# Mutating a nanobody against an octopus lipocalin-family protein

The target is a lipocalin/cytosolic fatty-acid binding domain-containing protein from Octopus bimaculoides, possibly a single domain: MSALNGKWLLDRIENGQEFLQKLQIPDEDKQKAEVFLDPVNEIIQEIEINGQHLTINISAKNGWSEENKATFGKPVEQCHFGREFTASYKLVGDTIEEHQKGMFEANTTRKVDENGELVMTIVAGDAHCKRIYKRI

The starting binder is a 118-residue nanobody (VHH): EVQLVESGGGLVQPGGSLRLSCAASDYLKNLYRVGWYRQAPGKGREFVAAIYLNGGTLYADSVKGRFTISRDNSKNTVYLQMNSLRAEDTAVYYCAARSAGFDLKLYWGQGTQVTVSS

Predicted structure:
Amino acid sequence: MSALNGKWLLDRIENGQEFLQKLQIPDEDKQKAEVFLDPVNEIIQEIEINGQHLTINISAKNGWSEENKATFGKPVEQCHFGREFTASYKLVGDTIEEHQKGMFEANTTRKVDENGELVMTIVAGDAHCKRIYKRI
Amino acid sequence: EVQLVESGGGLVQPGGSLRLSCAASDYLKNLYRVGWYRQAPGKGREFVAAIYLNGGTLYADSVKGRFTISRDNSKNTVYLQMNSLRAEDTAVYYCAARSAGFDLKLYWGQGTQVTVSS
């Protein structure tokens, strides 16, 4: 049973403004992402690892939600806010590694740190940020 | 600390117009983003529109083409012009501001009621 399983409330973002400034995507897409992550939206990430299957549900307090299902090692098509991405996931020890291609290419890791917080580290080129969640 | 004071709410018939104002205690040039959320009874706050320091604007899909956000730097005031109002626009409208990027907290006004009713 992975420590990643469960419901996680977005608590804080590190280096988020610099990350978005470095991305080479349209300003409207940056603005949509920024507004989505406003603290008032109370973003919840629910992770379920079941054998080779991964489910990640993202939801906001206003009722919006999106479910993403994947099989480790197999690419999957995803759509986020009208933009298409191809993502692949690997489970390496206690860490989920995600590679994503679309408007930009990114590598994301999800790991529970020594304080019991979910740390989602996103790297795109020389841009990086962390989204930190608390278990609920 | 940034203080925000909303005004301009009221009762209006469907199809009518209102203009909301948000007066800021700091110069608008020092605010990264000023905008509006709204909250209908029993629901969470919903993003409506924002204007950024660089002049860019963002609108929720539900209000595009009906609402226009603008600013007057000399009055430290942001405006939300609401046209073609519908019953579903009924809500308390909150001004919200960020003095820097989204790594910092949002500042909120106390809200102004907008009621769209026959």

The site is mostly helical. Acidic target residues E28, E34 and D38 lie among the nonpolar V35, P39 and V40, with target Q17 and the strand carrying I13 nearby. Numbering is sequential along each chain, not by an antibody scheme, and residues belong to the binder unless assigned to the target.

Every structure and binding outcome here comes from computation, not experiment. Each round mutates the parent sequence, the best design so far, and is compared with it.

## Round 1: Y52V and F102Y

Y52V in CDR2 with F102Y in CDR3 is expected to reduce affinity sharply. In the parent, Y52 rests against target Q31 and hydrogen-bonds to target E34, while F102 lies against target I13, G16, L20 and E34. The variant cannot be placed reliably. Valine cannot supply the tyrosine's hydrogen bond, but either mutation could be responsible.

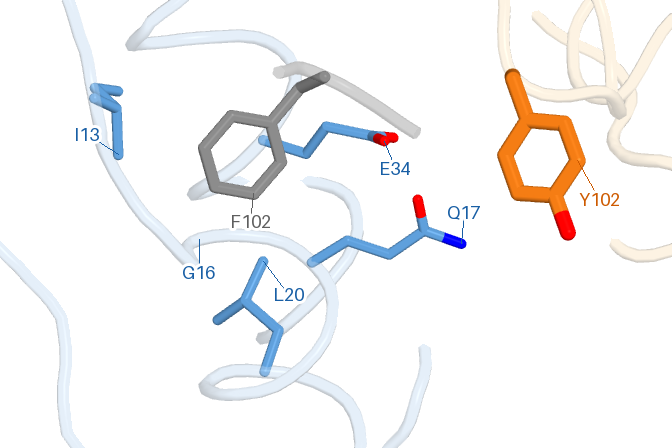
F102Y overlaid on the earlier pose, with the old side chain gray, the new one orange, and target I13, G16, Q17, L20 and E34 blue. In every panel, a dashed line is a polar contact in that particular model; only those that persist from model to model count as bonds in the text.

## Round 2: R33Q and D103S

With R33Q in CDR1 and D103S in CDR3, the modelled interface deteriorates severely. R33 forms salt bridges with target E34 and D38, whereas D103 has no consistent partner. No convincing binding mode remains, and losing the positive charge seems the likelier cause.

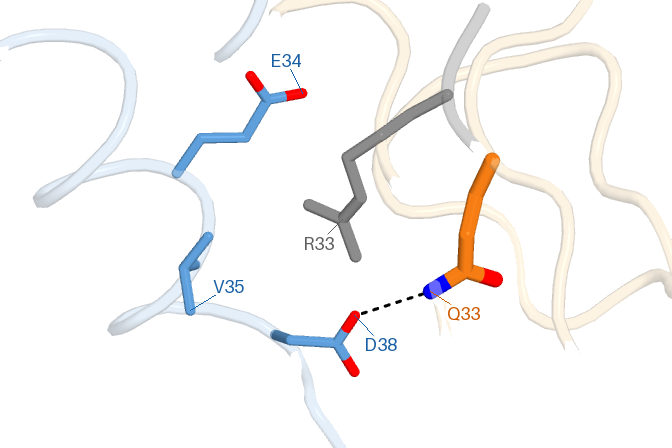
R33Q beside target E34, V35 and D38.

## Round 3: L106N

The CDR3 mutation L106N is predicted to weaken binding greatly. Leucine covers target D38 and P39, and with asparagine the complex becomes uncertain. The side chains are similar in size, suggesting that nonpolar surface against the proline ring is what matters.

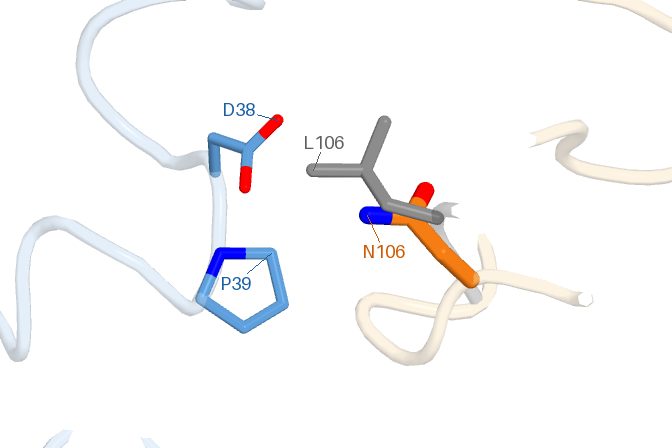
L106N beside target D38 and P39.

## Round 4: R33Y

The R33Y variant is expected to be a much weaker binder, and it has no dependable pose. Tyrosine offers bulk and a hydroxyl, but no charge to pair with target E34 and D38. This single mutation supports the inference from round 2 that the acidic pair needs a positive partner here.

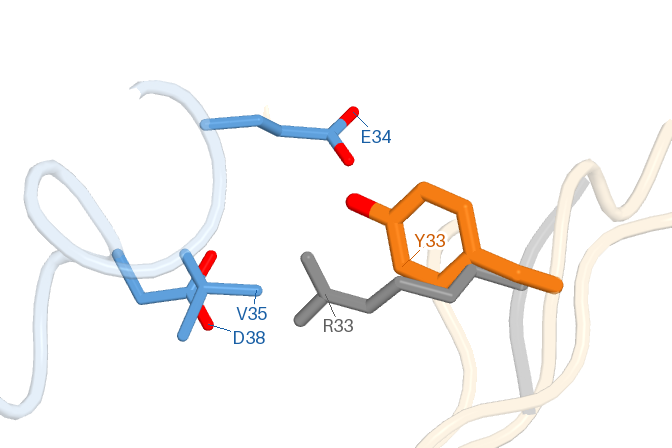
R33Y overlaid on the earlier pose, near target E34, V35 and D38.

## Round 5: L58F and G101Y

The modelled interaction gets far weaker when L58F in CDR2 accompanies G101Y in CDR3. L58 sits against target Q31, K32 and V35, and the G101 backbone hydrogen-bonds to target Q17. Replacing a flexible glycine with a large ring may distort CDR3, but the variant's placement is unreliable and the two effects are not separated.

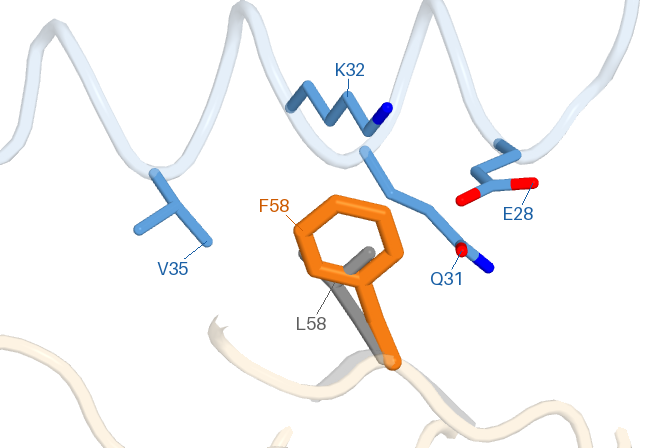
L58F overlaid on the earlier pose, near target E28, Q31, K32 and V35.

## Round 6: Y32Q and D103F

Combining Y32Q in CDR1 with D103F is predicted to weaken binding substantially. Y32 both leans on and hydrogen-bonds to target E34, while D103 makes no lasting contact. No trustworthy complex emerges. Removing the ring at 32 or adding a hydrophobic one at 103 could each be costly.

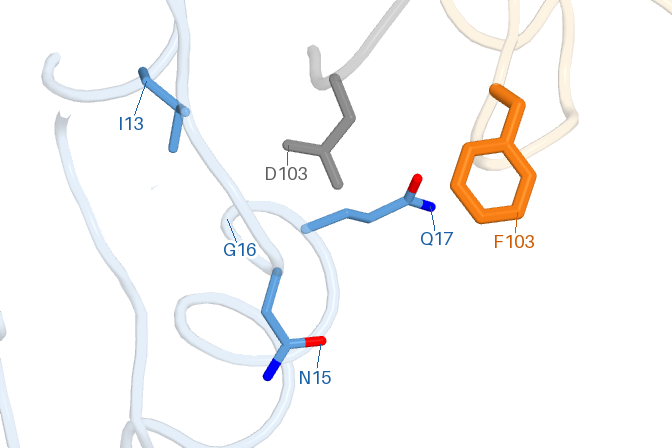
D103F overlaid on the earlier pose, near target I13, N15, G16 and Q17.

## Round 7: Y52K and G56K

Two CDR2 mutations, Y52K and G56K, are expected to reduce affinity greatly. They replace the tyrosine that engages target Q31 and E34 and a glycine that grazes target Q31. The new contacts cannot be assigned, but added positive charge appears insufficient, even near an acidic surface. The starting design remains the parent sequence.

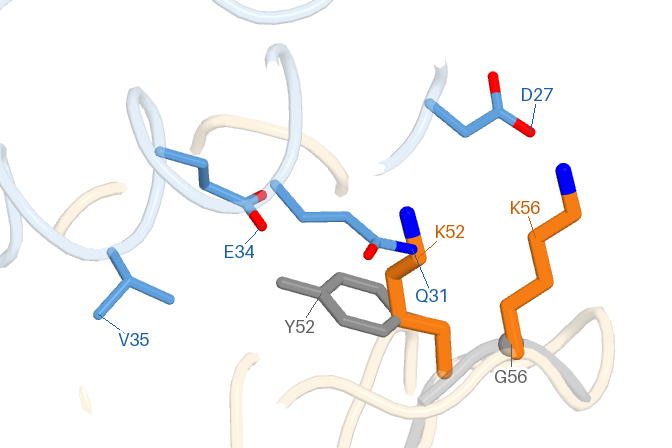
Y52K and G56K overlaid on the earlier pose, near target D27, Q31, E34 and V35.

## Round 8: F102Q

With F102Q, the modelled interface improves. Phenylalanine's packing against target I13, G16, L20 and E34 gives way to light glutamine contact with target I13, E14 and N15, while L104 gains contact with target L10. Since position 102 itself touches less, the benefit may come from letting CDR3 settle differently. F102Q is carried forward.

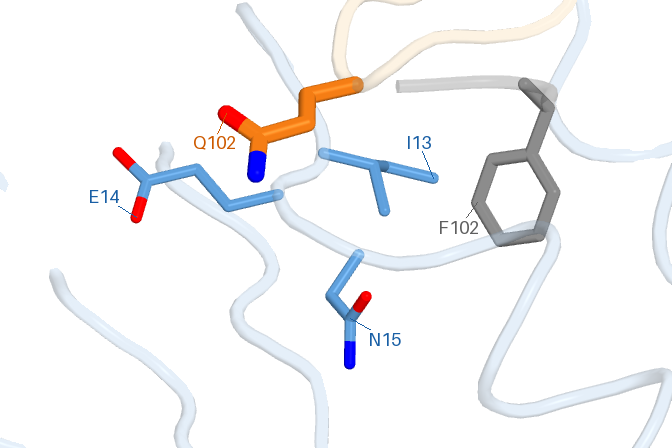
F102Q near target I13, E14 and N15, with the old binder overlaid on the new pose.

## Round 9: Y32H and R98Y

Y32H with R98Y in CDR3 is predicted to weaken binding. H32 keeps the packing against target Q17 and meets target E34 through a hydrogen bond instead of packing. R98, which in this parent forms salt bridges with target E34 and D38, becomes a tyrosine that only brushes target Q17 and E34. The lost charge pairing is the more plausible cause.

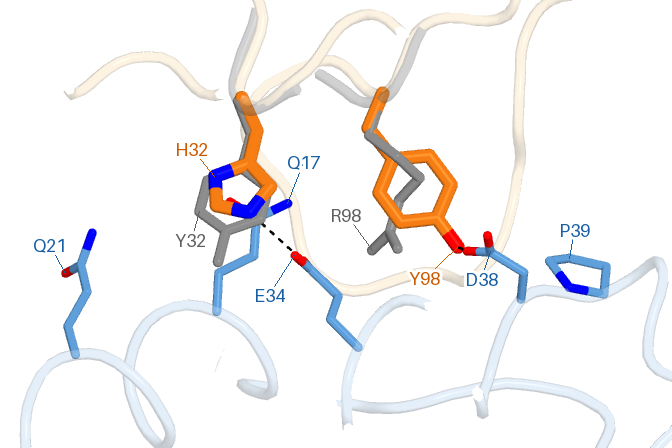
Y32H and R98Y among target Q17, Q21, E34, D38 and P39.

## Round 10: N54D and G56R

The modelled interaction gets weaker with N54D and G56R in CDR2. Position 54 loses its faint contact with target D27. R56 hydrogen-bonds to target Q17 and forms a salt bridge with target E34, and the binder shifts. Y32 and Y52 gain contacts with target Q17, and Q102 forms a backbone hydrogen bond with target I13. However, Y32 packing and the R33 salt bridge at target E34 disappear, as does Y52 packing at target Q31. The new arginine may compete with R33 for the same carboxylate.

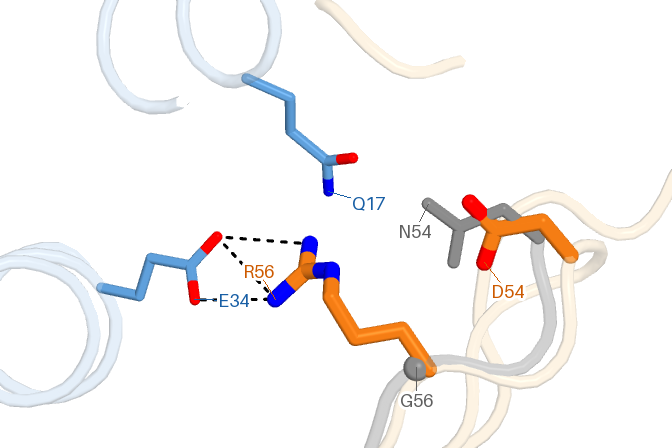
G56R and N54D with target Q17 and E34, the old binder overlaid on the new pose.

## Round 11: G56S and L104W

G56S together with L104W in CDR3 is expected to enhance affinity. Serine turns a glancing contact with target Q31 into a hydrogen bond. L104 lies along target L10, R12, I13 and P39, whereas tryptophan rests on target I13 and E34. The small polar group, the broad ring or both may help, and both enter the parent sequence.

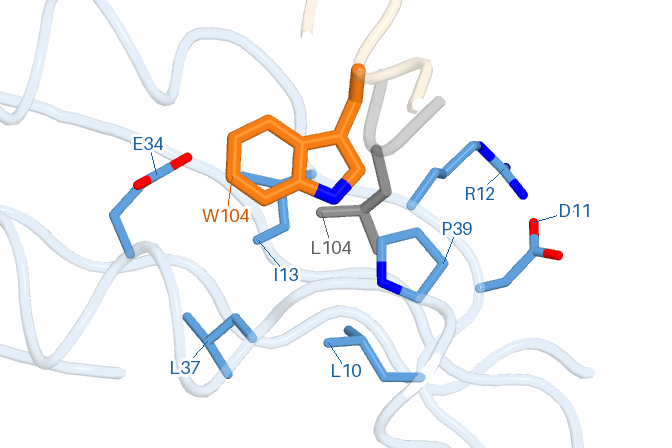
L104W among target L10, D11, R12, I13, E34, L37 and P39.

## Round 12: L58V and W104Y

The variant carrying L58V and W104Y is expected to be a far weaker binder. Both mutations shrink packing side chains, L58 against target Q31, K32 and V35, and W104 against target I13 and E34. No reliable arrangement is found, and this round alone cannot apportion the loss.

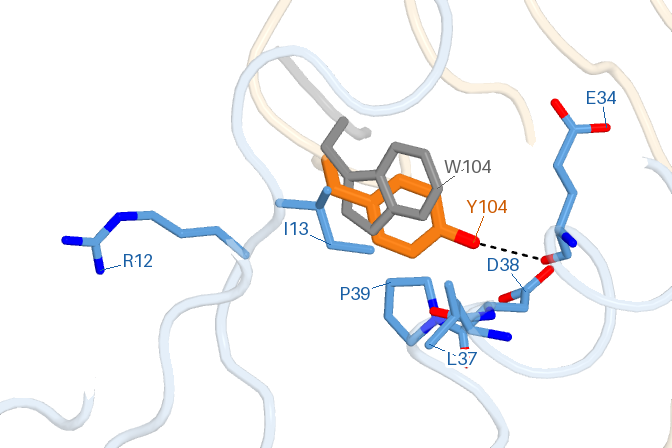
W104Y among target R12, I13, E34, L37, D38 and P39.

## Round 13: T57Q

T57Q in CDR2 leaves predicted binding essentially unchanged. Threonine and glutamine each just skim target Q31, so the longer side chain appears to find no useful partner. The parent sequence keeps T57.

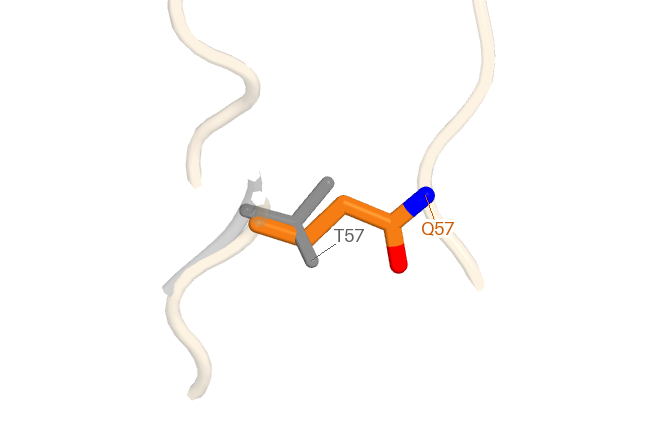
T57Q, with no target residue near enough to draw.

## Round 14: L58V

With L58V alone, the modelled interface deteriorates severely, and the binder's position becomes uncertain. Shorter and branched nearer the backbone, valine probably cannot span target Q31, K32 and V35 as leucine does. This mutation would suffice to explain round 12.

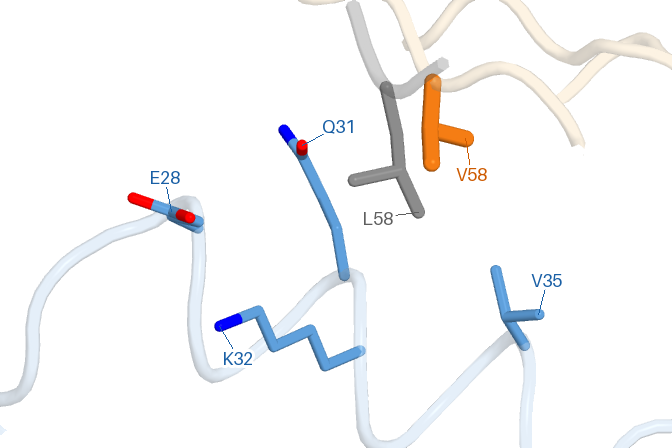
L58V beside target E28, Q31, K32 and V35.

## Round 15: L58F and Q102D

Pairing L58F with Q102D is predicted to strengthen binding. F58 retains the contacts with target Q31, K32 and V35 and extends to target E28. Position 102 trades a marginal contact with target I13 for a hydrogen bond from its backbone to target Q17. Neither mutation is isolated, although the tolerance of F58 here points toward G101Y as the problem in round 5. Both are carried forward.

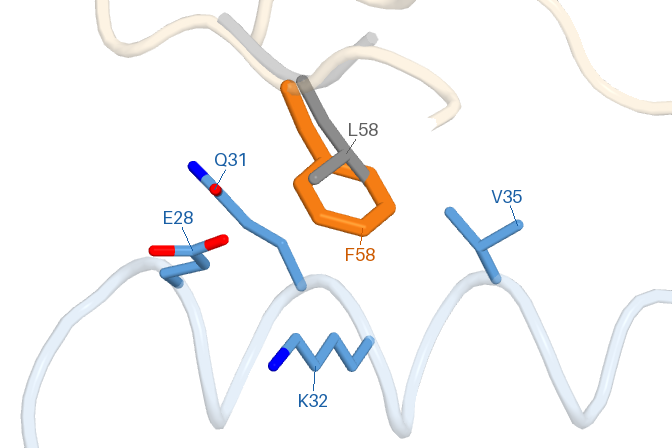
L58F beside target E28, Q31, K32 and V35.

## Round 16: T57Y

The modelled interaction stays about the same with T57Y. Like threonine, tyrosine scarcely reaches target Q31, which suggests that position 57 is peripheral. T57 is again retained.

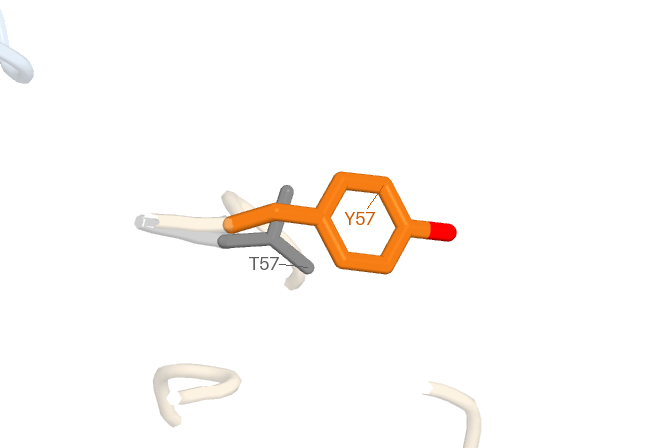
T57Y, with no target residue near enough to draw.

## Round 17: W104Y

On its own, W104Y is expected to enhance affinity. In the current parent, W104 covers target L10 through I13 and L37 through P39, hydrogen-bonding to the backbone of target L37. Tyrosine keeps the strand contacts and target P39 but bonds to the backbone of target L10, and D103 gains packing against target I13 and G16. The smaller ring may seat CDR3 more snugly along the strand. Y104 joins the parent sequence.

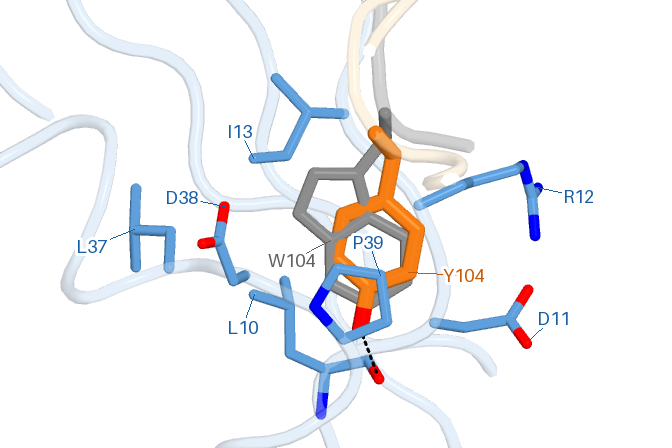
W104Y among target L10, D11, R12, I13, L37, D38 and P39.

## Round 18: A100H and Y104E

The CDR3 pair A100H and Y104E is predicted to weaken binding greatly. A100 only grazes target Q17, whereas Y104 lies along the target strand. The variant has no credible pose. Glutamate removes the ring and may be repelled by target D11 or D38, though histidine could also crowd the loop.

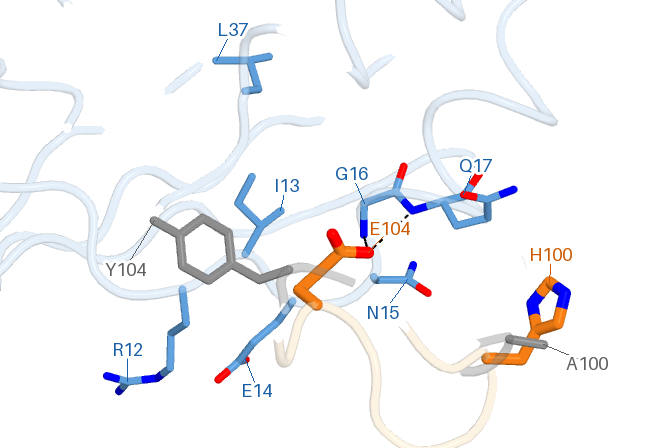
Y104E and A100H near target R12 through Q17 and L37.

## The final design and what the predictions favor

The best design, from round 17, carries G56S, L58F, F102D and L104Y: EVQLVESGGGLVQPGGSLRLSCAASDYLKNLYRVGWYRQAPGKGREFVAAIYLNGSTFYADSVKGRFTISRDNSKNTVYLQMNSLRAEDTAVYYCAARSAGDDYKLYWGQGTQVTVSS

It is expected to be a much stronger binder than the start, and its interface is modelled with confidence.

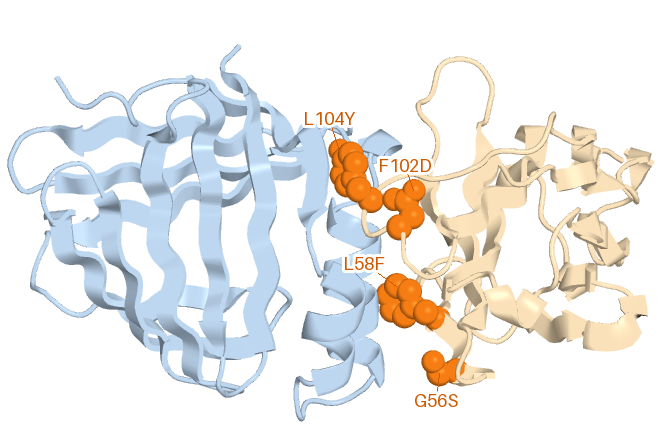
The final complex, with the target pale blue, the binder pale orange and side chains that differ from the start as orange spheres.

The predictions favor arginines at 33 and 98 facing target E34 and D38, flanked by tyrosines at 32 and 52. Along the same helix, they favor a large hydrophobic side chain at 58, a small hydrogen-bonding one at 56, and leucine at 106 over target P39. Single mutations support the preferences at 33, 58 and 106, while the others rest on pairs. Framework residues Y37, R45, F47, K64 and W108 also contact this region but are untested.

In CDR3, the models prefer a polar residue to phenylalanine at 102, and tyrosine at 104 against the target strand. The backbones of S99, G101 and D102 hydrogen-bond to target Q17, and D103 bonds to the neighboring target backbone, so loop shape probably matters. Position 57 appears indifferent.

The predictions argue against neutralizing the arginines, shortening 58 or making 106 polar. More tentatively, they disfavor bulk at 101, an acid at 104 and extra positive charge in CDR2.